# Side-chain replacements in a minibinder designed against FliS

The target was the flagellar secretion chaperone FliS from Chloroflexota.

Target sequence: MNPPPEDTGEAMQAAHQTYRKMQTETASPAELIGMLYDALLRNLQRAENGLTAHDIEPAHHALMRAQDIVLELISSLDVRAGGEAGDLARQMSPLYEYMYRRLLDASLRKDKAPVAEVHALVIPLRQAWTVALEQLATQAASGGVREGYRA

Starting binder sequence: MSERERIRRAFDELLDEVAPQFMSPELVEMLREVGEAADRADTPEGEEEYRRKLDEFLARNDREIEERR

Computed backbone of the complex, before any changes:
Amino acid sequence: MNPPPEDTGEAMQAAHQTYRKMQTETASPAELIGMLYDALLRNLQRAENGLTAHDIEPAHHALMRAQDIVLELISSLDVRAGGEAGDLARQMSPLYEYMYRRLLDASLRKDKAPVAEVHALVIPLRQAWTVALEQLATQAASGGVREGYRA
Amino acid sequence: MSERERIRRAFDELLDEVAPQFMSPELVEMLREVGEAADRADTPEGEEEYRRKLDEFLARNDREIEERR
Repeated sequence: MNPPPEDTGEAMQAAHQTYRKMQTETASPAELIGMLYDALLRNLQRAENGLTAHDIEPAHHALMRAQDIVLELISSLDVRAGGEAGDLARQMSPLYEYMYRRLLDASLRKDKAPVAEVHALVIPLRQAWTVALEQLATQAASGGVREGYRA
Repeated sequence: MSERERIRRAFDELLDEVAPQFMSPELVEMLREVGEAADRADTPEGEEEYRRKLDEFLARNDREIEERR
């Protein structure tokens, strides 16, 4: 008896939870943030391409993926932490929240302009994170680690 | 340069160079205020001020999304 396709709600939930767990368990927190930024950039490009081509299904799927990635970035922030980790989380939180709302608007209106806005924000954030990730890796090798994200 | 100073500089550059391309001057200033409140959020009172500033920023953003329509 093969699994019925219409029982997808629980199967999709379980697969989504397994996917997130695998990603968090197989890489350092810093590497996971970098992977999330790279995935976000890919899905923003897919969404923009699909909206430009009037290819609604691929655009919708890419926008849903982008929204999920931004929610993951939000959930990874520990805005109540002290020190530099908390300072970083609190600085990034408004940007991620803004991006999420713009992506929702892009979905609702099938409009690529908010996608381009989020893309423009992600690029310098990714660059800043590259430098921060290299410094965190150096500090870990030296025996000191500070995180703006929950480990 | 400390990690915090580097991220702060990148945040300030984003506010000056990127955000104005699609955020109103008022929204950019509110985002800057959230960032400043983030620096002082190491007490319960500071955390409350930060959350208030964040909520105000997001509420303004919601209104501006409606206005762009």

All structures and outcomes described here were computed rather than measured, and remain unverified predictions.

## Round 1: Phe57Leu

The binder with Phe57Leu was expected to bind far less avidly than the starting design. Phe57, in the binder's third helix, had rested against Pro94 and Tyr98 of the target; with leucine there, no reliable complex was predicted. An aromatic ring offers a broad surface to proline and tyrosine rings, which the smaller, branched leucine probably could not match. Phe57 was kept.

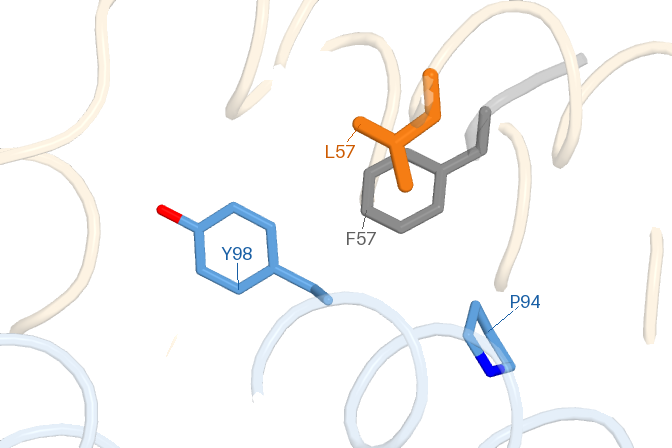
Phe57Leu beside target Pro94 and Tyr98, with the old side chain in gray, the new one in orange and the target's residues in blue. Throughout, dashed lines are the polar contacts of just the one model drawn; the discussion ignores those that don't recur across predictions.

## Round 2: Ile7Gly + Leu27Val + Leu58Arg

With Ile7Gly + Leu27Val + Leu58Arg, predicted binding came out much weaker than for the starting design. The variant could not be placed on FliS with confidence. In the binder's first helix, Ile7 had touched target Leu88, and in its third, Leu58 had lain against target Glu97 and Arg101. Leu27, in its second helix, had made no steady contact.

Glycine removes a hydrophobic side chain and tends to destabilize helices, while the new arginine may have been repelled by target Arg101. The effects could not be separated, and all three replacements were discarded.

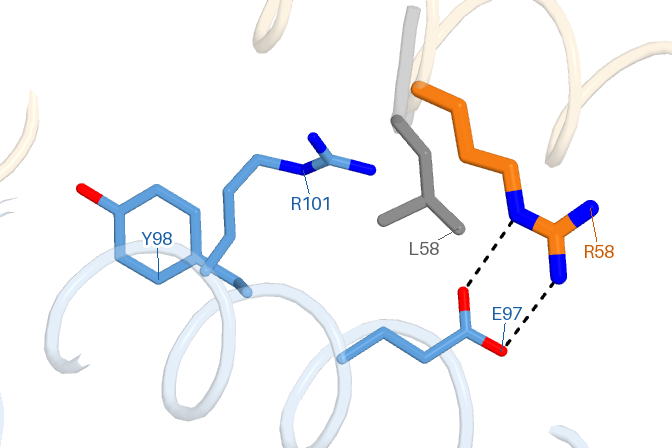
Leu58Arg with target Glu97, Tyr98 and Arg101.

## Round 3: Glu3Val + Arg6Leu + Tyr50Gln

Computed affinity after Glu3Val + Arg6Leu + Tyr50Gln stood far below that of the starting design. In the binder's first helix, Val3 settled against target Ala132, which the glutamate had only grazed. Binder Leu6 met target Val131 and Ala132, where the arginine had met Val131 and Gln135. In the third helix, binder Gln50 preserved the tyrosine's hydrogen bond to the backbone of target Arg90 but no longer packed against that residue.

The whole binder shifted, and its Phe11, Phe22 and Leu31 lost contact with target Gln91, Leu121 and Pro94, respectively. Losing the tyrosine ring may have contributed, although this round alone could not show it. None of the replacements was kept.

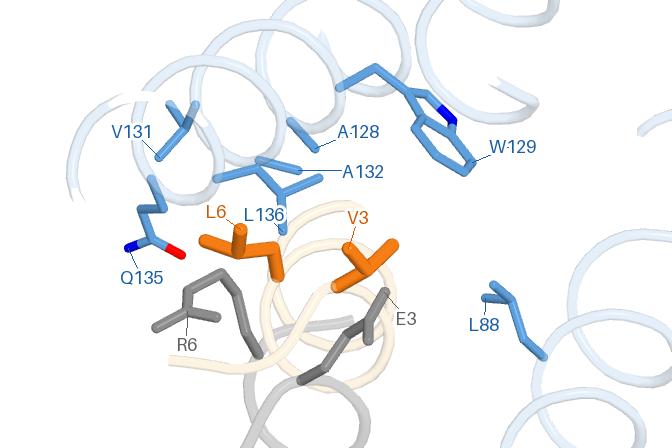
Glu3Val + Arg6Leu among target residues including Val131, Ala132 and Gln135.

## Round 4: Tyr50Phe

With Tyr50Phe applied, binding to the target was predicted to be reduced. The binder's ring still lay against target Arg90, but without a hydroxyl it could not form the hydrogen bond to that residue's backbone. Elsewhere, binder Arg4 lost its packing and salt bridge with target Asp87, and binder Phe22 exchanged target Leu121 for Ala120. Since only the hydroxyl had been removed, its hydrogen bond probably helped to position the binder. Tyr50 stayed.

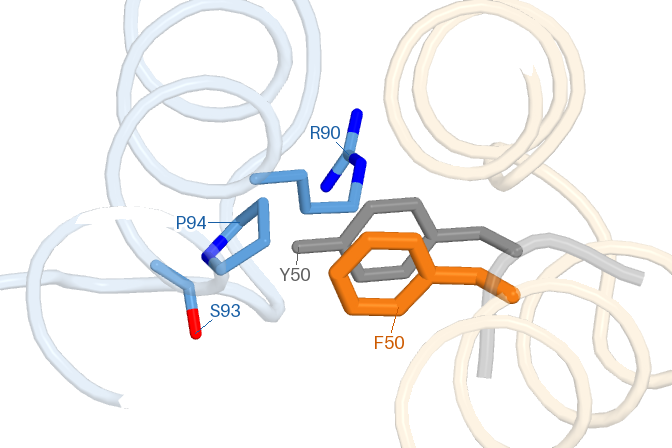
Tyr50Phe near target Arg90, Ser93 and Pro94.

## Round 5: Met1Leu

The Met1Leu variant was predicted to bind about as well as the starting design. Met1, at the binder's amino terminus, had only brushed target Gln135, and leucine found no lasting partner. Binder Phe22 again traded target Leu121 for Ala120, and binder Ile65 lost contact with target Arg102, without an evident net effect. The terminal side chain appeared to matter little, and the starting design remained the best so far.

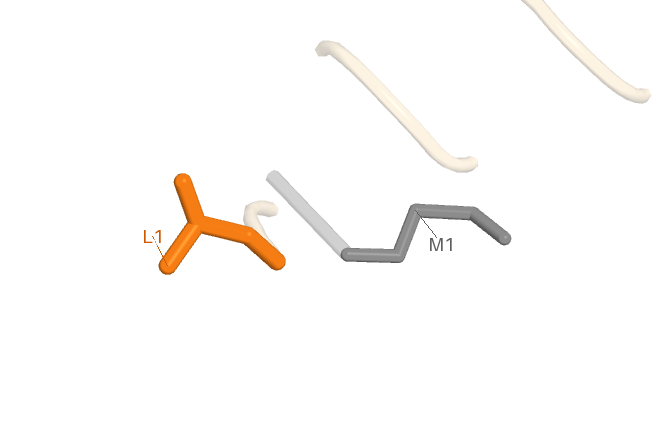
Met1Leu, with no target residue close enough to be drawn.

## Round 6: Phe22Tyr + Leu54Lys + Arg69Tyr

By the model's reckoning, the Phe22Tyr + Leu54Lys + Arg69Tyr variant was a stronger binder than the starting design. At the end of the binder's first helix, Phe22 had touched target Tyr98, Glu117 and Leu121, whereas tyrosine lay against Glu117 and Ala120. In the third helix, binder Lys54 kept the leucine's contact with target Pro94 and added a hydrogen bond to Ser93 and a salt bridge with Glu97. Lysine suits such a site because its hydrocarbon stem can pack while its charged tip reaches polar groups.

At the binder's carboxyl terminus, Arg69 had held a positive charge close to target Arg109. Tyrosine kept the packing without that like charge and formed a hydrogen bond to target Asp105. Binder Ile65, meanwhile, lost contact with target Arg102. Better charge matching was a plausible explanation, but no single replacement could be credited. All three were carried forward.

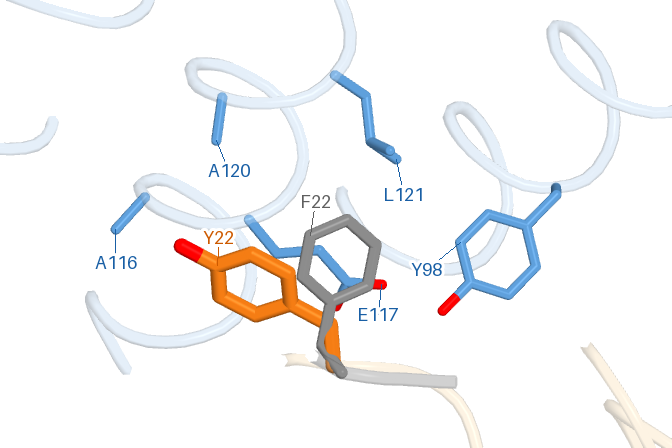
Phe22Tyr among target residues including Tyr98, Glu117, Ala120 and Leu121.

## Round 7: Met1Ala + Ala41Lys + Lys54Phe

The binder with Met1Ala + Ala41Lys + Lys54Phe was expected to bind less avidly than the best design so far. Its Ala1 made no steady contact, nor did its Lys41, at a loop position where alanine had touched target Arg90. Binder Phe54 spread over target Pro94, Glu97 and Tyr98 but gave up the lysine's hydrogen bond and salt bridge.

Binder Tyr50 left target Arg90 and bonded to Glu97 instead, and binder Phe57 lost target Pro94. New hydrogen bonds from binder Ser2 and Asn61 to target Gln135 and Tyr98, respectively, apparently did not compensate. The bulky ring at position 54 may have displaced its neighbors, though its effect was not isolated. The set was dropped.

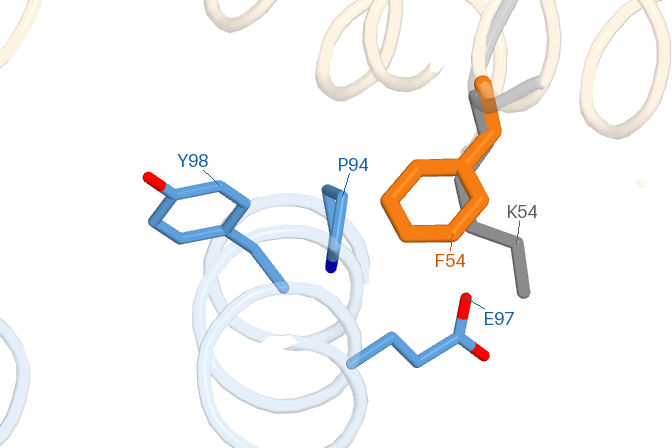
Lys54Phe with target Pro94, Glu97 and Tyr98, the old binder laid onto the new pose.

## Round 8: Gly35Arg

With Gly35Arg, modelled binding came out far weaker than for the best design so far. Gly35, in the binder's second helix, had made no steady target contact, so lost contacts did not explain why the variant had no dependable bound position. Possibly there was too little room for a long, charged side chain near target Gln91. Glycine was retained.

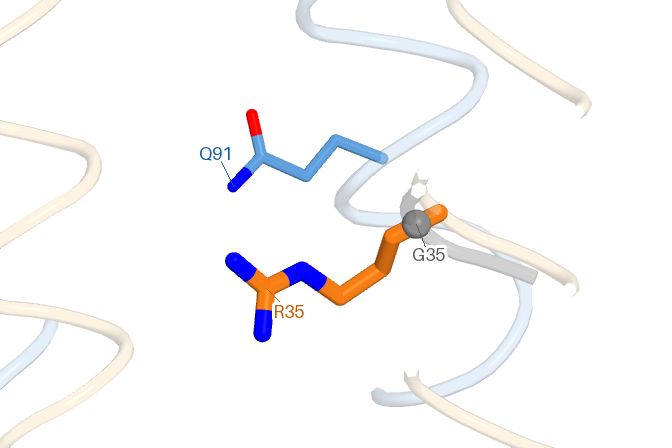
Gly35Arg near target Gln91, the variant laid onto the earlier design's pose.

## Round 9: Arg4Lys + Leu14Arg + Ala19Gly

Predicted affinity after Arg4Lys + Leu14Arg + Ala19Gly stood far below that of the best design so far. No convincing complex emerged. All three positions lay in the binder's first helix. Its Arg4 had touched target Glu84 and formed a salt bridge with Asp87, its Leu14 had nestled against target Leu121, Pro124 and Leu125, and its Ala19 had scarcely reached target Leu121.

Placing a charge on the hydrophobic patch at position 14 seemed the likeliest cause, although the shorter lysine and the flexible glycine could also have contributed. None was carried forward.

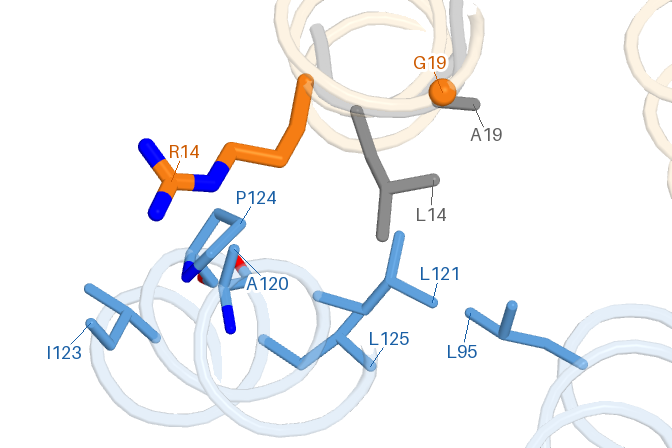
Leu14Arg + Ala19Gly near target residues including Leu121, Pro124 and Leu125, the variant laid onto the earlier design's pose.

## Round 10: Tyr50Gln

With Tyr50Gln applied alone, computed binding was greatly reduced. The binder's tyrosine had both packed against target Arg90 and bonded to its backbone, whereas the glutamine variant could not be reliably positioned. Glutamine can donate a hydrogen bond, as it had in round 3, but it lacks a rigid, flat ring. A polar group alone therefore seemed insufficient, and Tyr50 was kept.

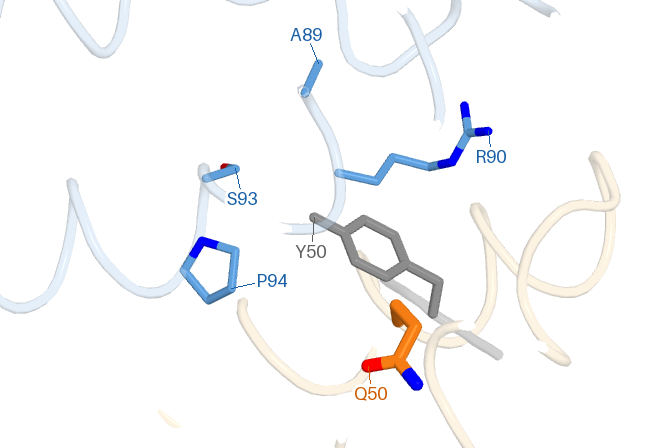
Tyr50Gln with target Ala89, Arg90, Ser93 and Pro94, the variant laid onto the earlier design's pose.

## Round 11: Phe11Gln

The Phe11Gln variant was predicted to bind the target worse than the best design so far. Phe11, in the binder's first helix, had leaned on target Gln91 and Leu95. Glutamine exchanged that packing for a hydrogen bond to the Gln91 backbone, and the backbone of binder Leu58 gained one to target Arg101. Polar groups must give up water to form such bonds, so these probably did not repay the lost hydrophobic contact. Phe11 stayed.

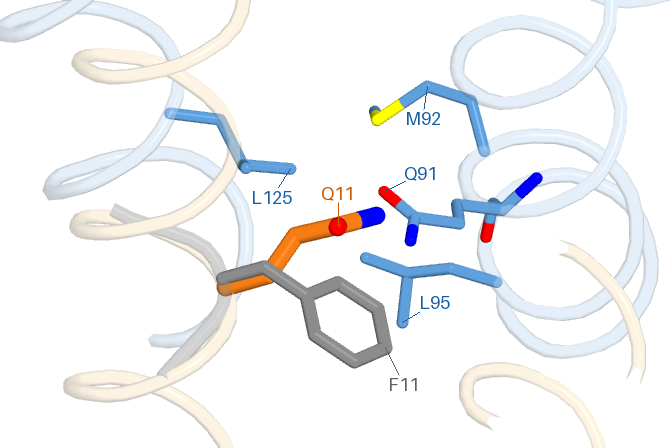
Phe11Gln beside target Gln91, Met92, Leu95 and Leu125.

## Round 12: Ala10Val

By the model's reckoning, the Ala10Val variant was a weaker binder than the best design so far. Ala10, in the binder's first helix, had lightly touched target Pro124 and Ala128. Valine pressed against both and against Leu125, but binder Leu14 lost its contact with target Pro124. The larger side chain may have crowded out its neighbor one turn away, and valine also favors helices less than alanine does. The replacement was not kept.

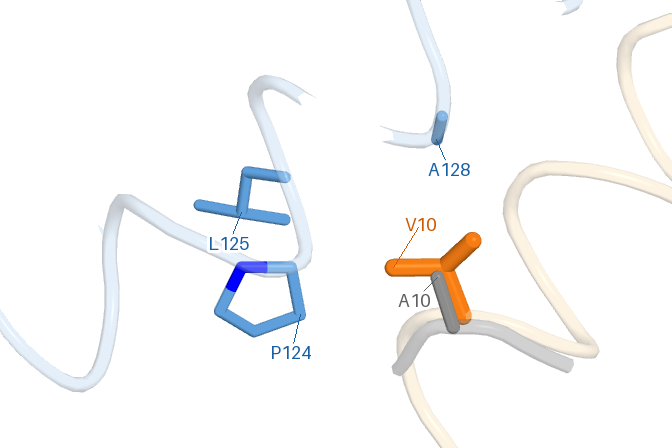
Ala10Val with target Pro124, Leu125 and Ala128.

## Round 13: Tyr50Arg

The binder with Tyr50Arg was expected to bind far less avidly than the best design so far. No trustworthy bound arrangement was found. The replacement removed the ring and hydroxyl that had engaged target Arg90, and presumably brought a second positive charge close to that residue. Tyrosine again remained.

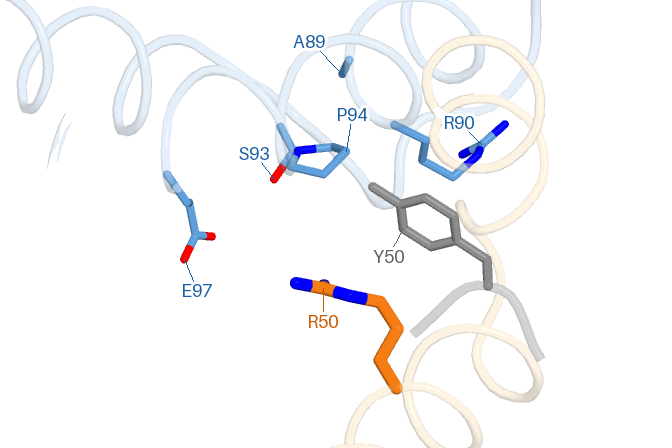
Tyr50Arg near target residues including Arg90, Pro94 and Glu97, the variant laid onto the earlier design's pose.

## Round 14: Phe57Ile

With Phe57Ile, predicted binding came out much weaker than for the best design so far. As with leucine in round 1, the binder could not be confidently seated once the ring facing target Pro94 and Tyr98 was gone. Together, the two aliphatic replacements suggested that hydrophobicity was not enough here and that the ring's size or flatness mattered. Phe57 was retained.

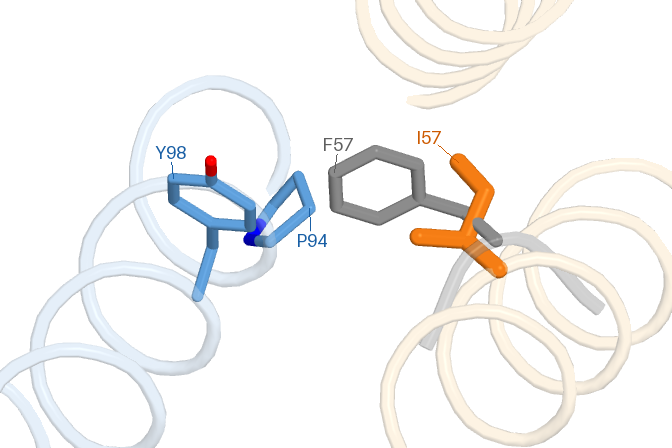
Phe57Ile beside target Pro94 and Tyr98, the variant laid onto the earlier design's pose.

## Round 15: Tyr50Phe

With Tyr50Phe applied, this time to the design from round 6, modelled binding was sharply reduced. As in round 4, the ring stayed against target Arg90 while the hydrogen bond to its backbone disappeared. A new hydrogen bond from binder Tyr69 to target Asp111 apparently did not make up for it. The hydroxyl had now mattered in two backgrounds, although the contacts did not explain the larger penalty here. The replacement was discarded.

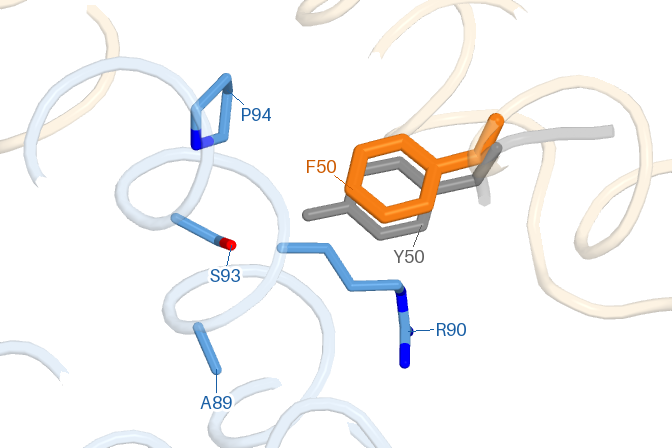
Tyr50Phe with target Ala89, Arg90, Ser93 and Pro94.

## Round 16: Leu14Ile

The Leu14Ile variant was predicted to bind the target better than the best design so far. Isoleucine touched the same target residues as leucine had: Leu121, Pro124 and Leu125. The difference lay nearby in the binder's first helix, where Ala10 now packed against target Pro124 and Leu125, and binder Glu13 also reached that proline. Moving the side chain's branch point probably let this stretch of helix sit closer while keeping the patch hydrophobic. Leu14Ile was carried forward.

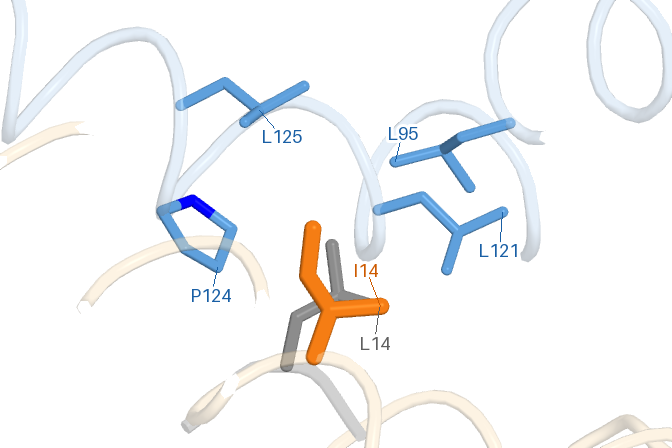
Leu14Ile with target Leu95, Leu121, Pro124 and Leu125.

## Round 17: Arg6Phe

Computed affinity after Arg6Phe stood roughly level with that of the best design so far. Binder Arg6 had lain against target Val131 and Ala132 and formed a hydrogen bond to Gln135. Phenylalanine lost that bond but covered target Ala128, Val131, Ala132 and Gln135. Broader packing seemed to balance the lost polar contact, and Arg6 was left in place.

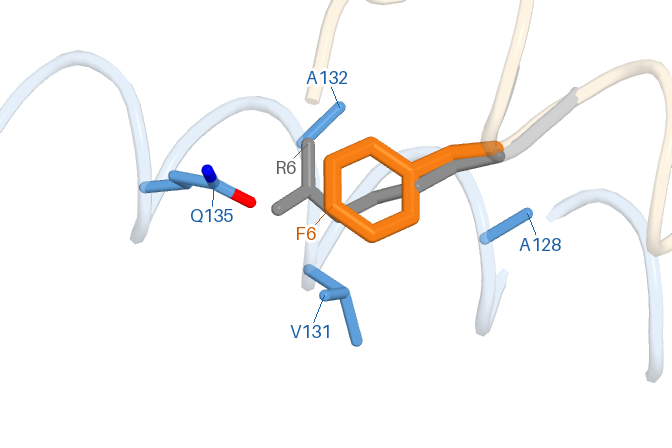
Arg6Phe beside target Ala128, Val131, Ala132 and Gln135.

## Round 18: Asn61Ala

By the model's reckoning, the Asn61Ala variant was a stronger binder than the best design so far. Alanine, in the binder's third helix, kept the asparagine's contact with target Tyr98, and one turn further on, binder Ile65 gained packing against target Arg102 and Asp105. Alanine is smaller, less polar and more favorable to helices than asparagine, so it may have steadied the helix and allowed a closer approach. The replacement was kept.

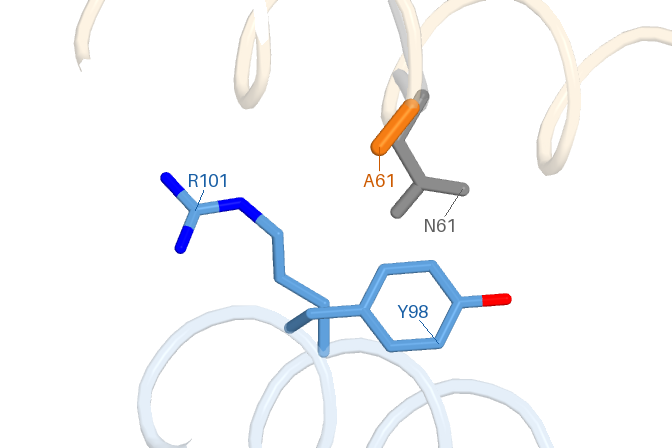
Asn61Ala with target Tyr98 and Arg101.

## The final design

The best design overall carried Leu14Ile + Phe22Tyr + Leu54Lys + Asn61Ala + Arg69Tyr. It was predicted to bind far better than the starting design, through a confidently modelled interface.

Final binder sequence: MSERERIRRAFDEILDEVAPQYMSPELVEMLREVGEAADRADTPEGEEEYRRKKDEFLARADREIEERY

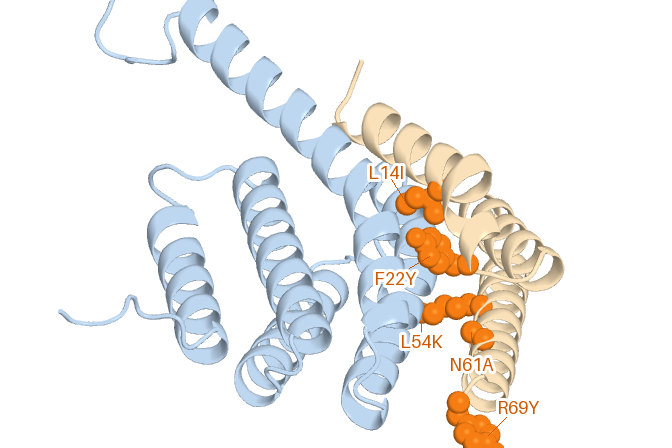
The whole final complex, with the target in pale blue, the binder in pale orange and the side chains that differ from the start as orange spheres.

## What FliS wants from a binder

The predictions favored aromatic side chains against the target stretch from Arg90 to Tyr98. Binder position 50 called for tyrosine, apparently for both its ring and its hydroxyl, since phenylalanine, glutamine and arginine all fell short. Phenylalanine was preferred to leucine or isoleucine at binder position 57, facing target Pro94 and Tyr98, and to glutamine at position 11, facing target Gln91 and Leu95.

On the target patch formed by Leu121, Pro124 and Leu125, they favored a closely fitting hydrophobic residue at binder position 14, with isoleucine ahead of leucine. Small residues were preferred at binder positions 10 and 61 (alanine) and 35 (glycine), while positions 1 and 6 tolerated the single replacements tried.

The favored design also matched the target's charges, with binder Lys54 beside target Glu97 and neutral binder Tyr69 beside target Arg109. These two and binder Tyr22 were supported only as a group.

The predictions argued against removing the central aromatic rings, enlarging the small residues and, more tentatively, putting a charge on the hydrophobic patch. Extra contacts at a replaced position did not guarantee stronger predicted binding. Both favorable single replacements kept their own contacts while neighboring binder residues gained new ones.